The target is a MoaD/ThiS family protein from Desulfovibrionaceae.

Target sequence: MNDVACMRLVMKEGGRRSWYYPLQKGVFLPTASGMSVREFLHDVLHFDDAYIESTVRTIFLNNSPVDDIDRTRIADGDRLALGSAMPGLVGIVMGRDNPFKSFRSDISARDGATGSSGESIFVGVKLFSSLAAESGAAVLERGVTMDALMLADFLADRTDQVIDADGMDGEALVAALRDGGGRIAIRVEFK

Starting binder sequence: SFIKILEKRLKKSDVDSKAKKKFLKFFRKNADELEKLYEEIEDEDEEDVLENLKEFFEYFLNW

This is the structural model for those sequences.
Amino acid sequence: MNDVACMRLVMKEGGRRSWYYPLQKGVFLPTASGMSVREFLHDVLHFDDAYIESTVRTIFLNNSPVDDIDRTRIADGDRLALGSAMPGLVGIVMGRDNPFKSFRSDISARDGATGSSGESIFVGVKLFSSLAAESGAAVLERGVTMDALMLADFLADRTDQVIDADGMDGEALVAALRDGGGRIAIRVEFK
Amino acid sequence: SFIKILEKRLKKSDVDSKAKKKFLKFFRKNADELEKLYEEIEDEDEEDVLENLKEFFEYFLNW
């Protein structure tokens, strides 16, 4: 996102936890085409290997579970949902690299997801639960692209939490987002 | 049965139709094994299963 215009959104520190909601609904992150899921987790989300192995246990790509994060590759417009291990039956069956993955080979993501190497793309990402809490602020600070109407709806009840948005206050920001629509690139700072 | 509850909840969800069809086929194909596995999970009652399914459908299958 080197040359893309990006709004700097300064939020009060006390509003930090409310941002778990947009992160769980999904944001878009720029990256290069042809990355494996592991490379995306490591290079774009800055998850180290220990965190990937121990915590990022539920991974869905375009509504299909992912097991082999080294062979599954990401293309433009892909949607990646990330979470920790889910409790109960769902977690046992849908978590990656579990003993029961053979039951779901028909529904799992295929290795054949390919894209042009090196081209700039956008990937949709949902960060659930502990991932939003542990990684969300850093992801927001590095920059995300969001649906403008979704951001406006989120901020509509939180305009007092907006310290500054490129010279706008929270009410002006919400109005501008609703008038403009589309997608907006933002970096969120908490003070 | 537990699998019938799963199927009913998925059908009523707003999950993408292609994903619904795929996961319904999965549940039906593996119903006996999934029922057996559900019975082996002593810490999960039906109410917890329903809540976990709602979360799963909403966050992992509905984009």

All structures and outcomes here were computed, with nothing measured in an assay.

## Candidate 1

F2W in helix 1, with F23W and L37I in helix 2, left predicted affinity about level. W2 kept the contact with target L89, and I37 traded target F100 for I92 and F103. W23 retained target M94 and I107, reached F60 and P65, and hydrogen-bonded to the N63 backbone. Binder F26 lost target V93 and M94, possibly offsetting those gains. The starting design remained the baseline.

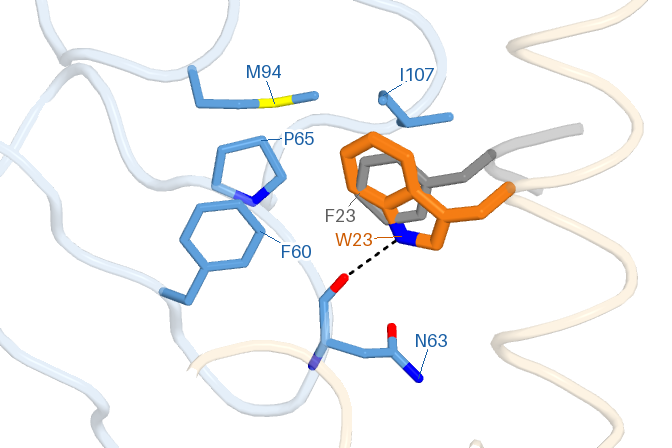
F23W beside target F60, N63, P65, M94 and I107, with the old side chain gray, the new one orange and target residues blue. Dashes in these pictures mark polar contacts in a single prediction; the text goes by what most predictions agree on, which may be fewer bonds.

## Candidate 2

E58I and Y59L, in helix 3, were predicted to diminish binding. Isoleucine could not keep glutamate's salt bridge to target K25. L59 stayed against target F128 and made a backbone hydrogen bond to K126, but lost Q24. Either change could have been responsible.

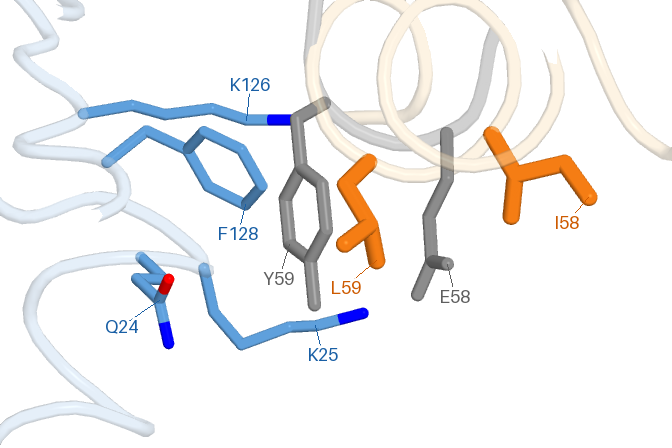
E58I and Y59L with target Q24, K25, K126 and F128.

## Candidate 3

With F23L and K29R in helix 2, the design ranked worse. R29 preserved the salt bridge to target D106. F23 had rested against target M94 and I107, whereas leucine only grazed M94, so losing the ring's reach seemed the likelier cause.

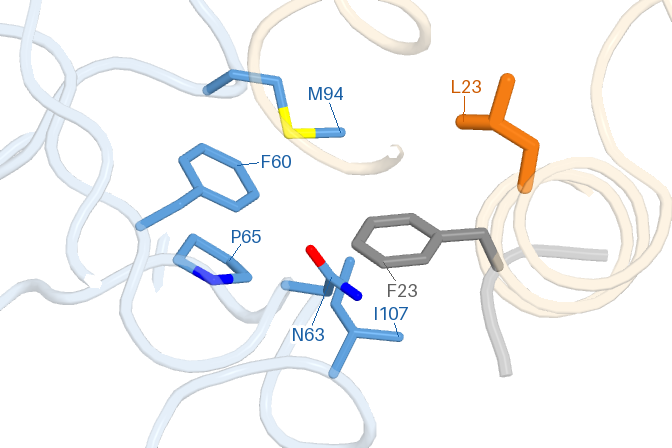
F23L with target F60, N63, P65, M94 and I107.

## Candidate 4

Predicted affinity fell with L34F in helix 2 and N52F and F60W in helix 3. F34 met target L89 and F103, and F52 exchanged target P87 for M86 and V90. W60 occupied the same site as the phenylalanine, lined by target T58, F60, A81, L82, G83, M86 and F128. Binder F26 and F56 lost target V93 and M94, respectively, hinting that the added bulk displaced them.

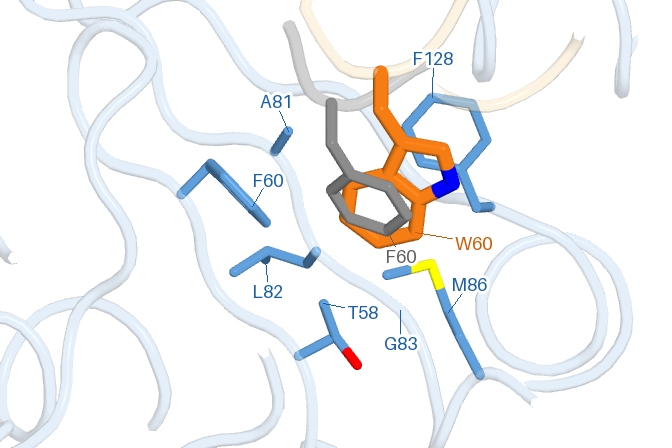
F60W among target T58, F60, A81, L82, G83, M86 and F128.

## Candidate 5

F23Y, L37F and F60Y together ranked about even with the baseline, which was retained. Y23 kept target M94 and I107 and added a hydrogen bond to the N63 backbone, while F37 added target F103 to L89 and F100. Y60 lost target L82 and G83, so gains and losses may have cancelled.

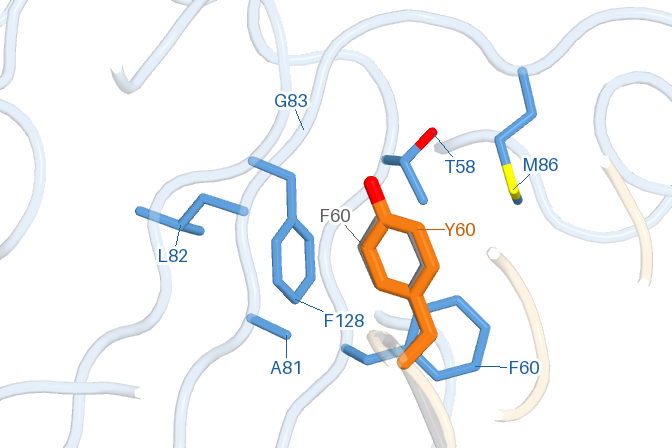
F60Y among target T58, F60, A81, L82, G83, M86 and F128.

## Candidate 6

Y59R and F60Y made little difference to predicted binding and were not adopted. R59 lost target Q24 but kept F128, probably through its long aliphatic stem, and its backbone bonded to K126. Y60 again lost target L82, this time hydrogen-bonding to the G83 backbone. Position 59 evidently did not require a ring.

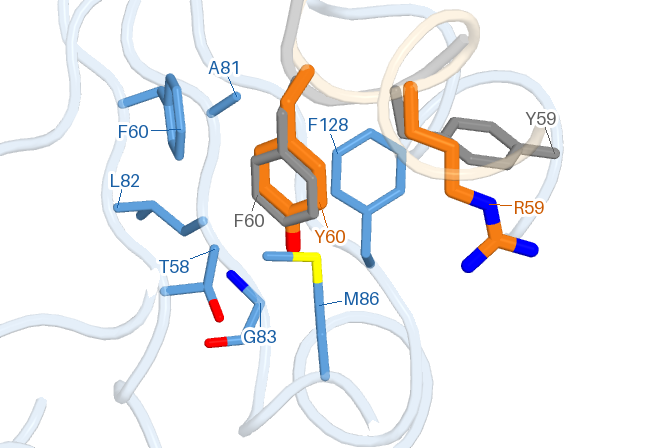
Y59R and F60Y with target T58, F60, A81, L82, G83, M86 and F128.

## Candidate 7

K22A and F23L, neighbours in helix 2, were predicted to destabilize the complex severely. Alanine gave up lysine's hydrogen bond to target S64 and its contact with I107. L23 made no lasting contact, and binder F26 also lost target I107. Shortening both side chains apparently loosened this end of the helix.

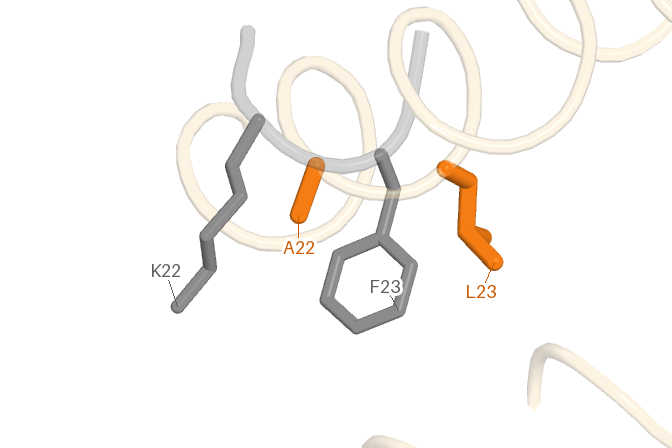
K22A and F23L, with the old binder laid onto the new pose and no target residue close enough to draw.

## Candidate 8

The helix 3 pair N52D and F60L ranked worse. D52 touched target P87 as asparagine had, though it introduced a charge. L60 kept target F60, M86 and F128 but no longer reached T58, A81, L82 or G83, suggesting that leucine underfilled the site.

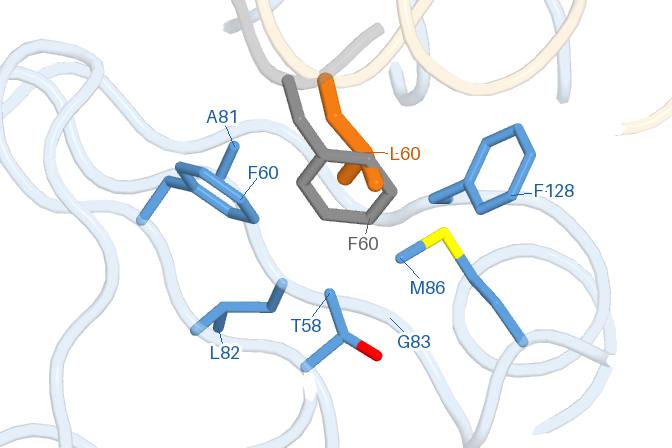
F60L among target T58, F60, A81, L82, G83, M86 and F128.

## Candidate 9

Predicted affinity fell sharply with F26D and L34Y in helix 2. The binder could no longer be placed reliably, so new contacts could not be read. F26 had lain against target V93, M94, F103, R104 and I107, while L34 had only brushed L89 and V93. A short, charged aspartate probably suited that largely hydrophobic patch poorly, although Y34 may have contributed.

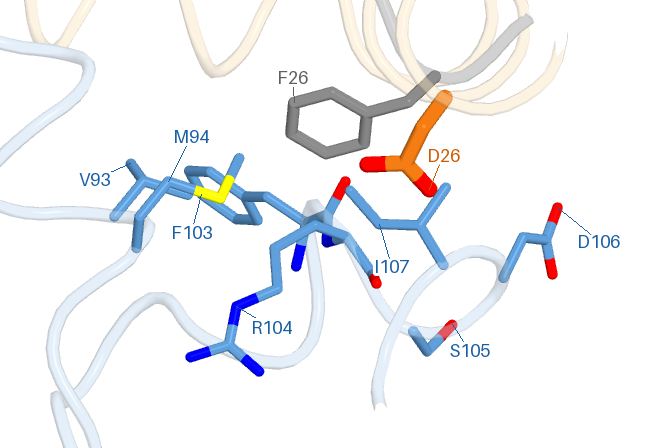
F26D with target V93, M94, F103, R104, S105, D106 and I107.

## Candidate 10

K22E, K29R and E33D, all in helix 2, were predicted to diminish binding greatly. R29 still paired with target D106, and D33 still touched target F103. E22 lost the hydrogen bond to target S64 and most contact with I107. The charge reversal, near acidic target D106, was the main suspect.

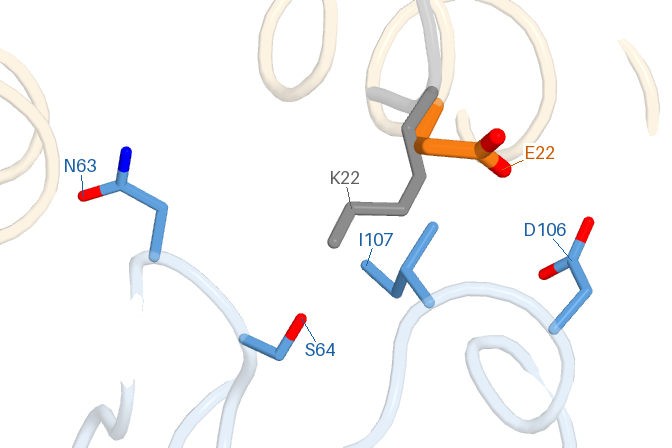
K22E with target N63, S64, D106 and I107.

## Candidate 11

F23Y and Y38H, in helix 2, were predicted to boost binding, and this design became the baseline. Y23 kept its ring against target M94 and I107 and hydrogen-bonded to the N63 backbone, which phenylalanine's side chain cannot do. H38, like the tyrosine before it, only skimmed target L89. The new bond offered a plausible explanation, but F23Y was never tested alone and had brought no net gain in candidate 5.

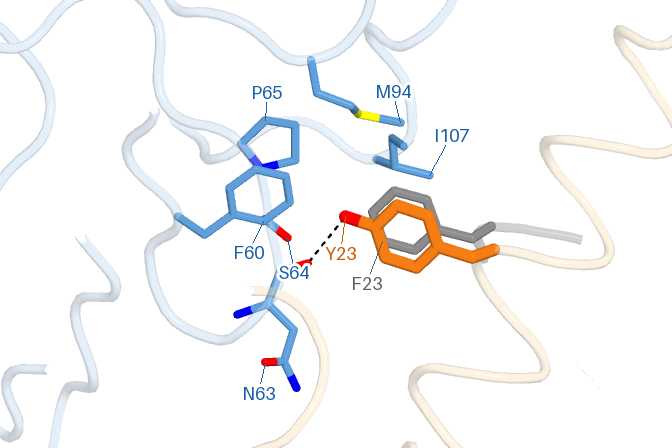
F23Y with target F60, N63, S64, P65, M94 and I107.

## Candidate 12

Adding I41M, in the loop after helix 2, with Y59E and F60Y lowered predicted affinity. M41 kept target G88, L89 and I92. E59 retained target F128 and bonded to K126 through its backbone, but lost Q24, while Y60 lost target A81 and L82. Since F60Y had been tolerated alongside R59, the acidic E59 was a possible cause.

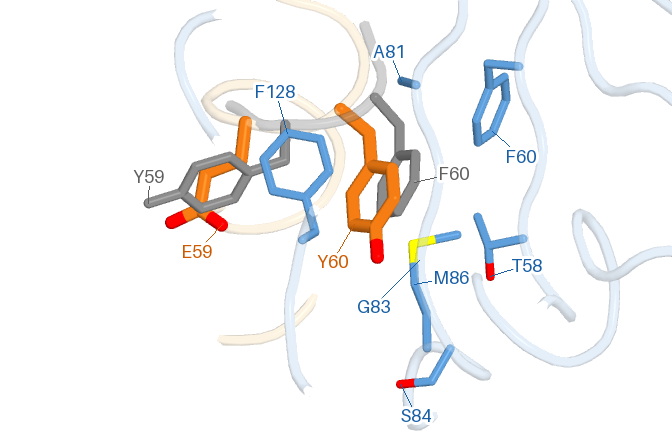
Y59E and F60Y with target T58, F60, A81, G83, S84, M86 and F128.

## Candidate 13

K22R, E33K and L34I, in helix 2, left the complex's predicted stability about unchanged, so the baseline stood. R22 kept the hydrogen bond to target S64 and added one to the I107 backbone, consistent with a preference for a long, basic side chain. K33 touched target F103 despite the reversed charge, whereas I34 drew back from target L89 and F103.

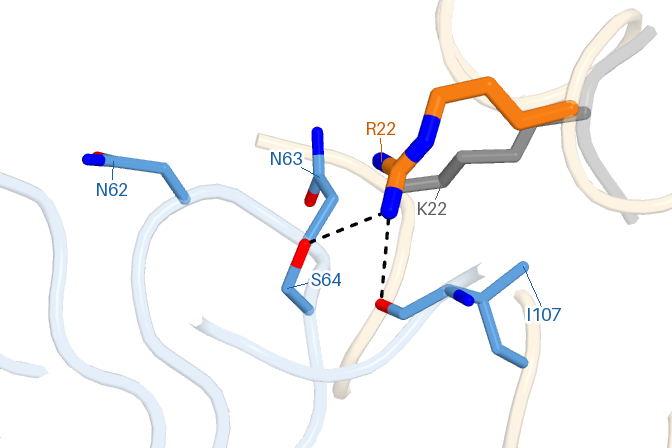
K22R with target N62, N63, S64 and I107.

## Candidate 14

F26M and L37M ranked far worse. M37 kept target L89 and F100 and added F103. M26 held target R104 and I107 but lost M94 and F103, and binder K22 lost its bond to target S64. A flexible hydrophobic chain seemed a poor substitute for the broad ring at 26.

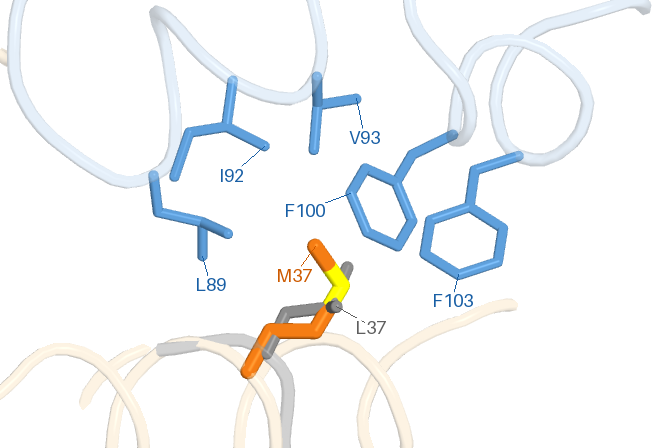
L37M with target L89, I92, V93, F100 and F103.

## Candidate 15

Y23M, K29A and E58K were predicted to destabilize the complex markedly. M23 kept only target M94, losing I107 and the N63 backbone bond. A29 gave up the salt bridge to target D106, and K58 exchanged the one to target K25 for a glancing contact with K126. With so much removed together, no single change could be blamed.

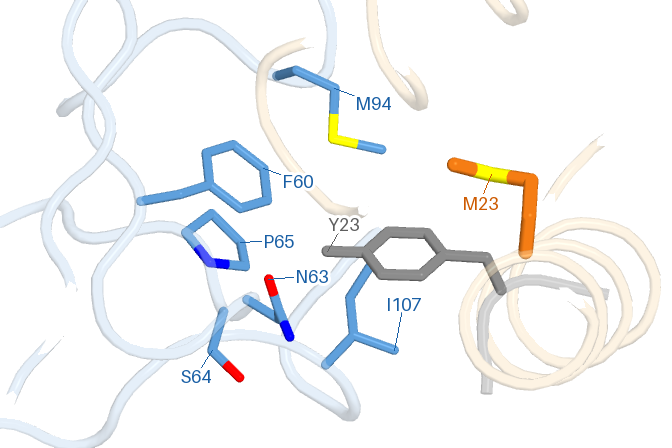
Y23M with target F60, N63, S64, P65, M94 and I107.

## Candidate 16

With A19T in helix 2, I41M in the loop and L53F in helix 3, predicted affinity rose, making this the new baseline. Threonine's hydroxyl added a hydrogen bond to target N63, which alanine had merely touched, and binder D16 bonded there too. F53 lay against target L89 and V90, where leucine had only grazed V90. M41 kept isoleucine's contacts with target G88, L89 and I92, so T19 and F53 were the likelier contributors. The gain came despite binder E58 losing its salt bridge to target K25.

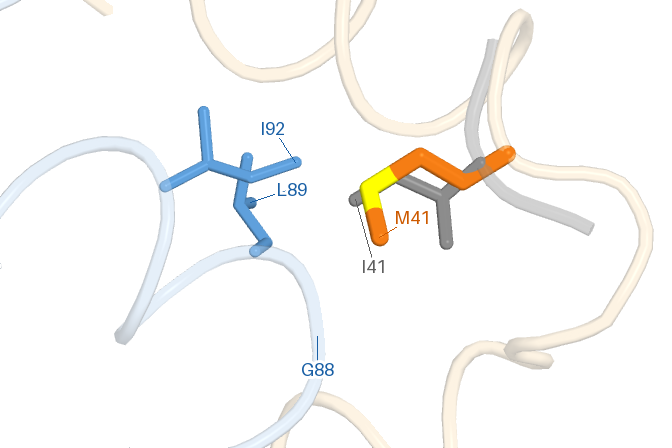
I41M with target G88, L89 and I92.

## Candidate 17

Y23N, F26Y and L61A brought a steep fall in predicted affinity. N23 lost target N63 and I107 and scarcely reached M94. Y26 contacted target V93 and F103 but lost M94, R104 and I107. A61, in helix 3, kept target F60 but lost N63, and binder T19's bond to target N63 also disappeared. The changes apparently weakened the grip around target N63 and I107 together.

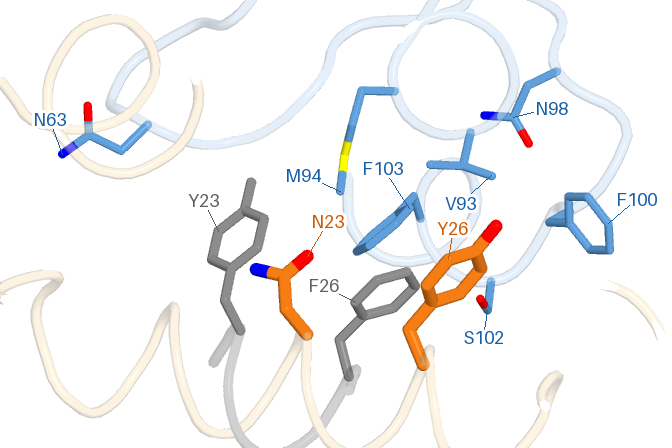
Y23N and F26Y with target N63, V93, M94, N98, F100, S102 and F103.

## The final design

Candidate 16 was the best overall, carrying A19T, F23Y, Y38H, I41M and L53F. It ranked far better than the start, with a confidently predicted interface.

Final sequence: SFIKILEKRLKKSDVDSKTKKKYLKFFRKNADELEKLHEEMEDEDEEDVLENFKEFFEYFLNW

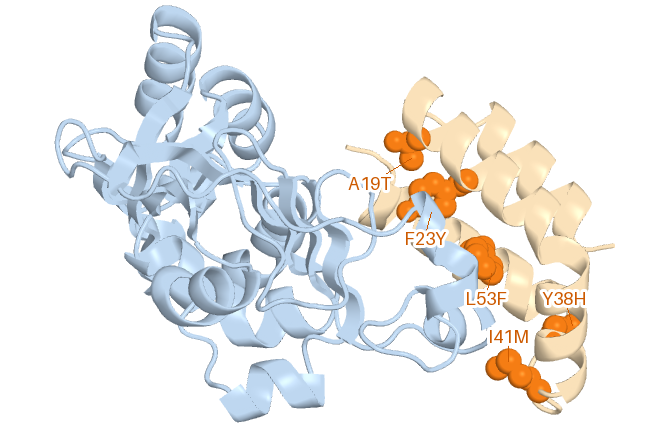
The final complex, with the target pale blue, the binder pale orange and side chains that differ from the start as orange spheres.

## What the predictions favored

Changes always came in groups, so these preferences are inferences. On binder helix 2, the predictions favored phenylalanine at 26 against target M94, F103, R104 and I107. They also favored an aromatic ring at 23, with tyrosine able to bond to the target N63 backbone. Lysine or arginine suited 22 beside target S64, threonine suited 19 beside target N63, and K29 paired with target D106.

Hydrophobic side chains at binder 37, 41 and 53 covered the patch around target L89, with phenylalanine at 53 in the best design. Phenylalanine was the safest choice at binder 60, between target M86, F128 and the A81–G83 strand, though tyrosine was sometimes tolerated. Binder F56, against target M86 and V90, and W63, against target R79 and K126, made broad contacts but were never varied. The salt bridge from binder E58 appeared dispensable.

The predictions argued against non-aromatic residues at binder 23, any tested replacement of F26, alanine or glutamate at 22, and leucine or tryptophan at 60.